Client: The binder covers a mostly helical surface of a ribbon-helix-helix CopG domain-containing protein, where charged and nonpolar side chains mingle.

The target sequence is: MKTKSIRIPKDMMDAIELVEKEERIEESTARRKLIRIGFETYTGNLYKQGKITLREAARLLNLSQIETMNLFLDLGIKGNLDASDVLVSLDRFVTK

The starting nanobody is: EVQLVESGGGLVQAGGSLRLSCVASGINLESNSIAWYRQPPGNERDWVATINRDRTRYADSVKGRFTVSRDNAKNTLYLQMNSLEPEDTATYYCWDRLLNIWGQGTLVTVSS

Here is the predicted structure of the unmutated complex.
């Protein structure tokens, strides 16, 4: 883990504090959670734009391809599935 | 400090049932996406199930046999495992996706 000092604008600090208070968690936990959510959204947009494959997105997110597909479906990101992505996912489940 | 602690593992005969628990501290399970994984002996961890708010998803290998539920008052996630098979033998972990926090695991052994 590396420590880096960054300046965070007031509106972002207010959002972090909102999550901290609503969920009753520490500020550092809220920051880490929000950063991960942002990364998931960013990666999902790359996938939606066709810039990365499902396999590449899964590697970036450190998730299985099935979990990545489920995450993107939960986020409403479904537009770039192709037959090869679906077949790879099904093959992992039907192949012994 | 965020911590996930699994319990409820043990030895069970094929066809039997177990309920695993994952007690969380430092996070609110209702607001997070939590998953169950399992690691069979000598193999990599496999995804089992996820609960995100009230939405649940299951791996095909466990659908109809395993059920995830959450007790928000106890900040505890459960995995009810029915019709257990020897292939379900593994160490079971709960995992918070957003924080990348794993529990220590609980061993389930299914004998024939």
């Amino acid at each position: 883990m590396k420590t880096k000092s960054i300046r965070i604008p007031k509106d972002m600090m207010d959002a972090i504090e909102l999550v901290e208070k609503e969920e009753r968690i520490e500020e550092s936990t809220a920051r880490r959670k929000l950063i991960r959510i942002g990364f998931e959204t960013y990666t999902g947009n790359l996938y939606k734009q066709g810039k990365i494959t499902l396999r590449e997105a899964a590697r970036l997110l450190n998730l299985s391809q099935i979990e990545t597909m489920n995450l993107f479906l939960d986020l409403g990101i479904k537009g770039n599935l192709d037959a090869s992505d679906v077949l790879v996912s099904l093959d992992r489940f039907v192949t012994k | 400090e965020v911590q996930l602690v699994e319990s409820g593992g043990g030895l069970v005969q094929a066809g039997g049932s177990l309920r695993l628990s994952c007690v969380a501290s430092g996070i609110n399970l209702e607001s997070n996406s939590i998953a169950w994984y399992r690691q069979p002996p000598g193999n990599e961890r496999d995804w089992v199930a996820t609960i995100n708010r009230d939405r649940t998803r299951y791996a095909d290998s466990v659908k109809g046999r395993f059920t995830v539920s959450r007790d928000n008052a106890k900040n505890t996630l459960y995995l009810q495992m029915n019709s257990l098979e020897p292939e379900d033998t593994a160490t079971y972990y709960c995992w918070d996706r957003l924080l990348n926090i794993w529990g220590q695991g609980t061993l389930v052994t299914v004998s024939s």

Consultant: All structures and binding effects here are computed, not measured. Numbering runs sequentially along each chain, without an antibody scheme. Edited residues are always the binder's, and their contact partners the target's.

Client: The first trial changes serine 31 to tyrosine and leucine 99 to tyrosine. In CDR1, Ser31 touches Glu23 and Lys33; in CDR3, Leu99 rests against Thr29, Arg32 and Lys33. Is weaker binding predicted?

Consultant: No, comparable binding is predicted, so neither is kept. Tyr31 adds a hydrogen bond to Glu22, while Tyr99 gains one to Thr29's backbone but loses one to Arg32.

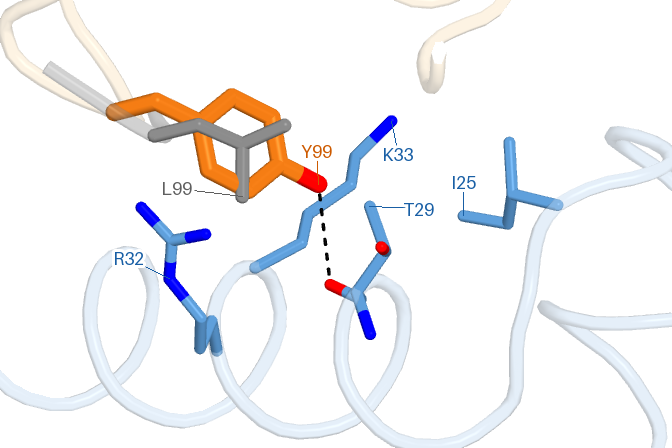
Leucine 99 (gray) to tyrosine (orange), with target Thr29, Arg32 and Lys33 (blue). Dashes in these pictures mark polar contacts in a single prediction; the discussion ignores those that don't recur across predictions.

Client: Would asparagine 32 to aspartate with isoleucine 101 to tryptophan loosen the hold? Asn32 hydrogen-bonds to Lys33; Ile101 grazes Arg32.

Consultant: No, the predicted hold is about unchanged. Asp32 forms a salt bridge with Lys33, perhaps offset by repulsion from Glu23. Trp101 finds no lasting partner.

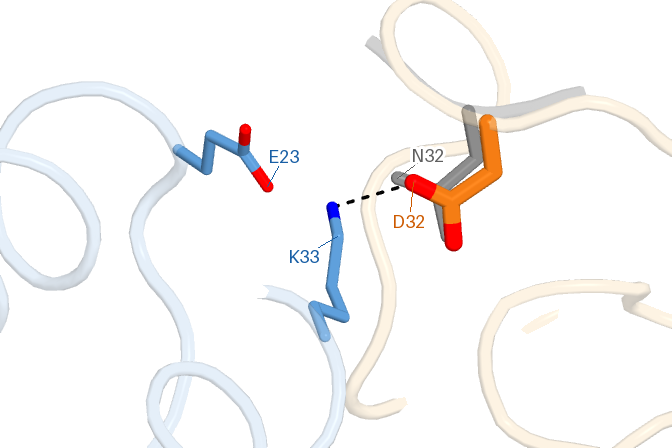
Asparagine 32 to aspartate, with target Glu23 and Lys33.

Client: In CDR3, Arg97 pairs with Glu40 and touches Leu63, near Arg36. With arginine 97 to lysine and leucine 99 to isoleucine, is the complex more or less stable?

Consultant: Less stable, as modelled. Both keep their main contacts, so side-chain shape may matter, but neither edit can be singled out.

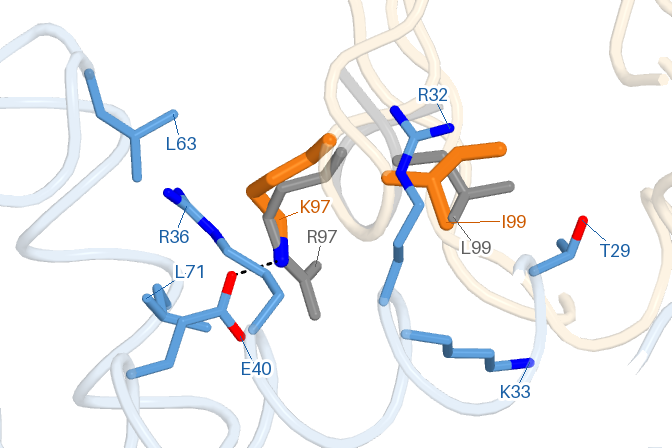
Arginine 97 to lysine and leucine 99 to isoleucine, with target Arg32, Glu40 and Leu63.

Client: Would alanine 35 to lysine with arginine 55 to tyrosine help engagement? Ala35 has no steady contact; Arg55, in CDR2, pairs with Asp74.

Consultant: No, they should hinder it greatly, and no reliable pose emerges. Losing the salt bridge or accommodating lysine could be responsible.

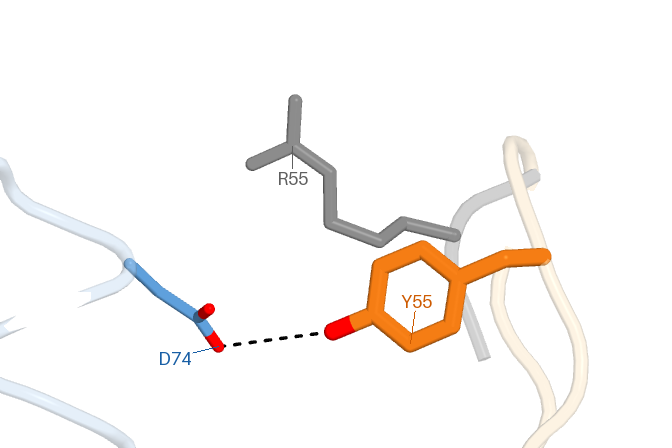
Arginine 55 to tyrosine, with target Asp74.

Client: Is weaker binding expected from arginine 97 to glycine, at the Glu40 and Leu63 contact?

Consultant: Yes, far weaker binding is predicted, with the binder's placement uncertain. Glycine presumably forfeits both salt bridge and packing.

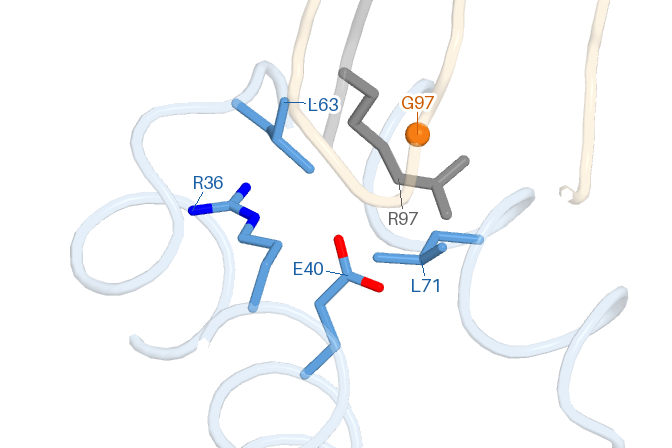
Arginine 97 to glycine, with target Glu40 and Leu63.

Client: Would asparagine 32 to arginine with asparagine 52 to glutamate loosen the hold? Asn32 bonds to Lys33; Asn52, in CDR2, brushes Asp74.

Consultant: Yes, the predicted hold loosens sharply, leaving no dependable pose. Each edit may bring like charges together.

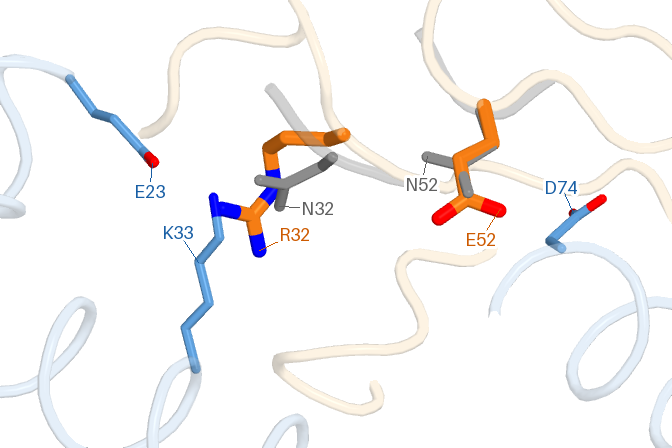
Asparagine 32 to arginine and asparagine 52 to glutamate, laid onto the earlier pose, with target Lys33 and Asp74.

Client: With arginine 97 to isoleucine, beside Glu40 and Leu63, is the complex more or less stable?

Consultant: Much less stable in the prediction, with no clear pose. Nonpolar bulk apparently cannot replace arginine.

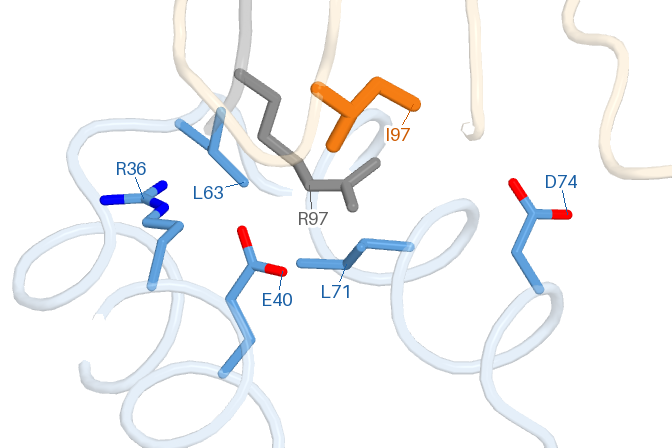
Arginine 97 to isoleucine, with target Glu40 and Leu63.

Client: Would asparagine 28 to arginine with leucine 98 to tyrosine help engagement? Asn28, in CDR1, skims Glu23 and Ile25; Leu98, in CDR3, lies against Lys33, Arg36 and Ile37.

Consultant: Yes, they should help, and this becomes the best design so far. Arg28 touches Glu23 and hydrogen-bonds to Glu22's backbone, though near the positive Arg24. Tyr98 keeps leucine's partners, perhaps covering them more fully. Either edit could supply the gain.

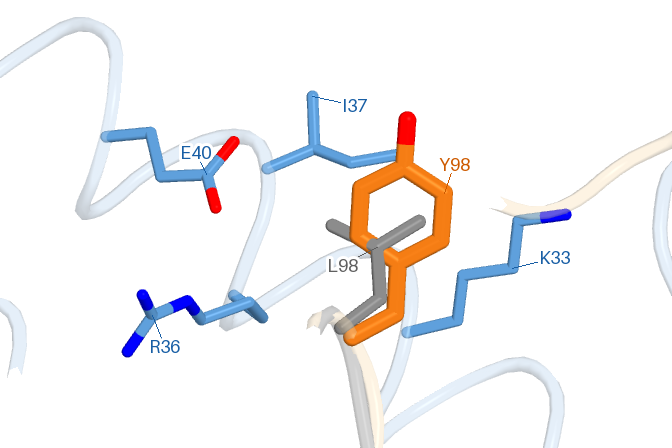
Leucine 98 to tyrosine, with target Lys33, Arg36 and Ile37.

Client: On that design, is weaker binding expected from leucine 99 to tyrosine, against Thr29, Arg32 and Lys33?

Consultant: Yes, far weaker binding is predicted, without a trustworthy pose. The first trial tolerates this edit, so context seems to matter: the binder's Tyr98 may crowd it here, or Tyr31 may compensate there.

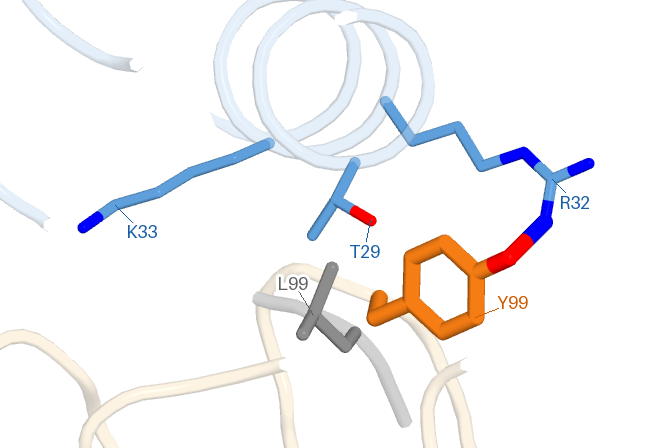
Leucine 99 to tyrosine, with target Thr29, Arg32 and Lys33.

Client: Would arginine 97 to tryptophan, facing Glu40 and Leu63, loosen the hold?

Consultant: Yes, severe loosening is predicted, and the pose is unresolved. A large neutral ring probably cannot stand in for the charge.

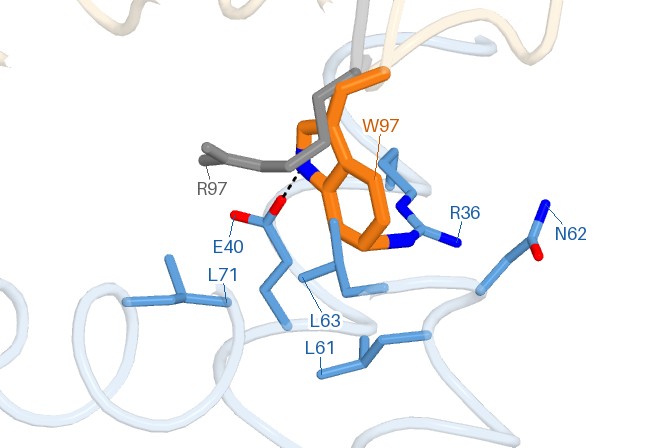
Arginine 97 to tryptophan, with target Glu40 and Leu63.

Client: Ser31 touches Glu23, and its backbone bonds to Lys33. With serine 31 to tyrosine alone, is the complex more or less stable?

Consultant: More stable, as computed, so Tyr31 joins the best design so far. The partners are unchanged and don't explain the gain, though the ring may cover Glu23 better.

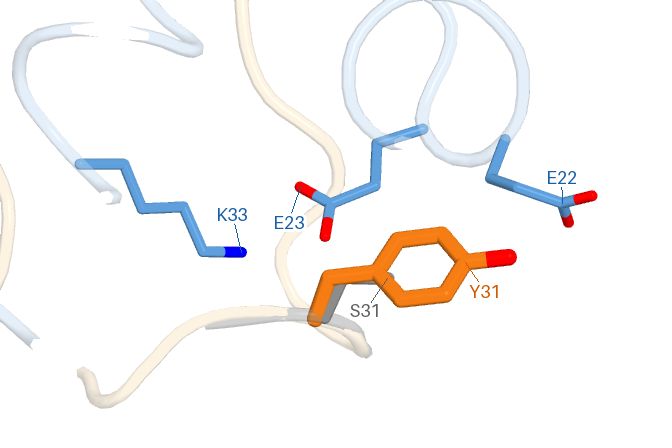
Serine 31 to tyrosine, with target Glu22, Glu23 and Lys33.

Client: Would asparagine 100 to glutamine help engagement? Asn100, in CDR3, has no regular partner.

Consultant: No, predicted engagement seems unaffected, so Asn100 stays. Gln100 hydrogen-bonds to Asn62, possibly just replacing a bond to water.

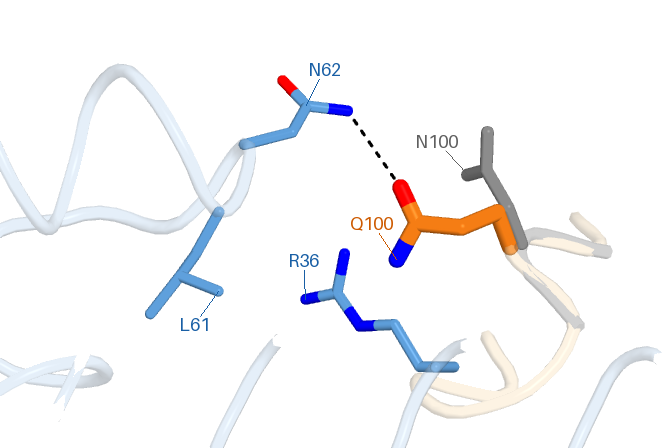
Asparagine 100 to glutamine, with target Asn62.

Client: Is weaker binding predicted for asparagine 32 to glutamine with serine 33 to alanine? Asn32 touches and hydrogen-bonds to target Lys33; binder Ser33 has no steady contact.

Consultant: No, better binding is predicted, and both edits carry forward. Gln32 keeps the same interactions and Ala33 adds none, so contacts leave the gain unexplained.

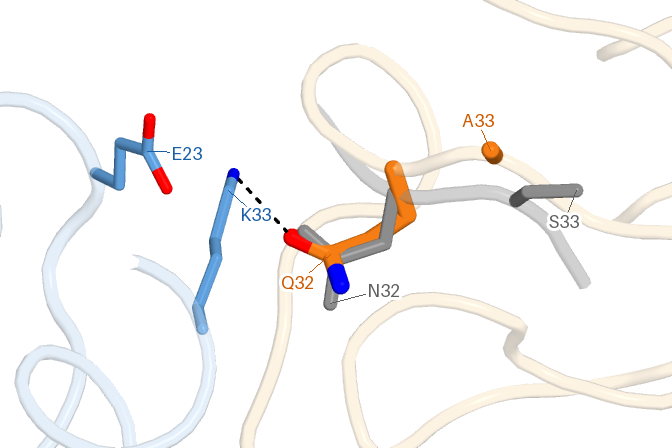
Asparagine 32 to glutamine and serine 33 to alanine, with target Glu23 and Lys33.

Client: Would isoleucine 27 to phenylalanine loosen the hold? Ile27, in CDR1, leans on Ile25 in a target loop.

Consultant: Yes, the modelled hold loosens. Phe27 hardly reaches Ile25, suggesting a poorer fit. The binder's Tyr98 also loses Arg36, although its Tyr31 gains a bond to Glu22's backbone.

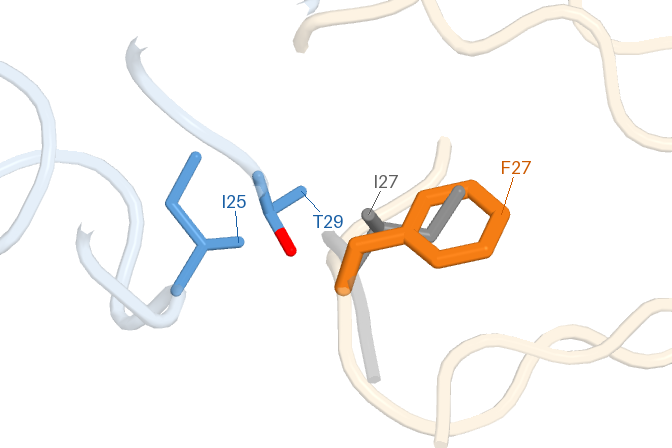
Isoleucine 27 to phenylalanine, with target Ile25 and Thr29.

Client: With arginine 97 to histidine, at the Glu40 salt bridge, is the complex more or less stable?

Consultant: Far less stable, by prediction. His97 still touches Leu63 and hydrogen-bonds to Glu40, but this mostly neutral residue probably cannot match a charge pair.

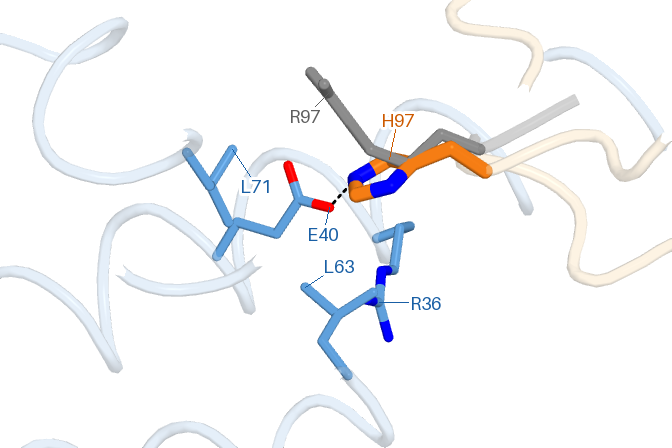
Arginine 97 to histidine, with target Glu40 and Leu63.

Client: Would arginine 97 to proline with tyrosine 98 to leucine help engagement? Arg97 meets Glu40 and Leu63; Tyr98 covers Lys33, Arg36 and Ile37.

Consultant: No, they should hinder it badly, and no convincing pose appears. Proline removes the charge and may distort the loop; the share owed to restoring leucine is unknown.

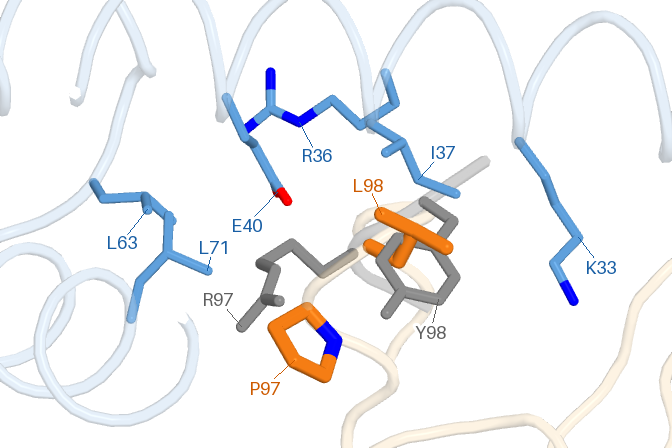
Arginine 97 to proline and tyrosine 98 to leucine, with target Arg36, Ile37 and Glu40.

Client: Is weaker binding predicted for leucine 99 to alanine, at Thr29, Arg32 and Lys33?

Consultant: Yes, weaker binding is expected. Ala99 keeps no steady contact, probably being too short.

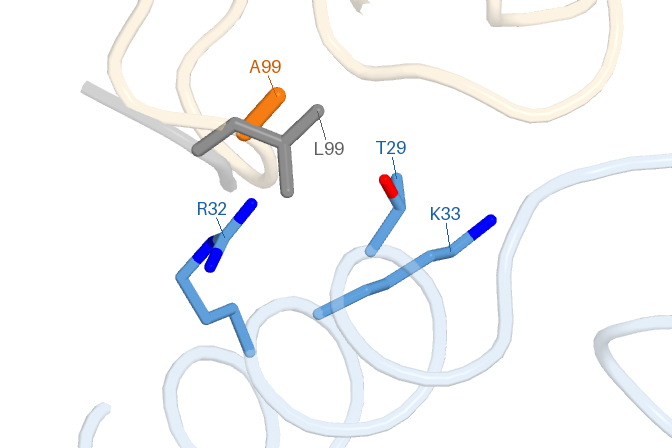
Leucine 99 to alanine, with target Thr29, Arg32 and Lys33.

Client: Which design is best overall?

Consultant: The one carrying Arg28, Tyr31, Gln32, Ala33 and Tyr98. It is predicted to bind far better than the start, with a confidently modelled interface.

Its sequence is: EVQLVESGGGLVQAGGSLRLSCVASGIRLEYQAIAWYRQPPGNERDWVATINRDRTRYADSVKGRFTVSRDNAKNTLYLQMNSLEPEDTATYYCWDRYLNIWGQGTLVTVSS

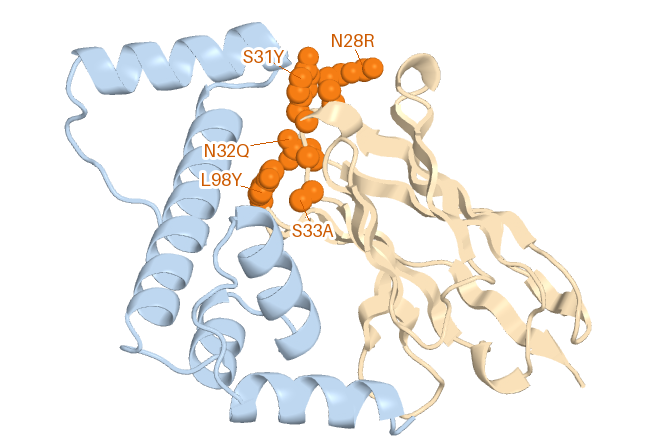
The final complex, with the target pale blue, the binder pale orange and changed side chains as orange spheres.

Client: What does this target want from a binder?

Consultant: The predictions favor arginine at binder position 97, pairing with Glu40 while lying against Leu63. They favor leucine at 99 against the target's helix, isoleucine at 27 against Ile25, and tyrosine at 31 over Glu23. Arg28 with Tyr98, and Gln32 with Ala33, are supported only as pairs, in which Tyr98 and Gln32 both meet target Lys33.

The rest of the modelled interface persists from the start: binder Arg55 and Arg57 pair with Asp74, Trp95 touches Leu63, framework Tyr37 bonds to Glu67, and framework Trp47 covers Ile66 and Glu67.

The predictions argue against replacing Arg97, shrinking Leu99, putting phenylalanine at 27 or adding Tyr99 to a design with Arg28 and Tyr98. More tentatively, they discourage like charges facing target Lys33 and Asp74. An extra hydrogen bond alone need not improve predicted binding.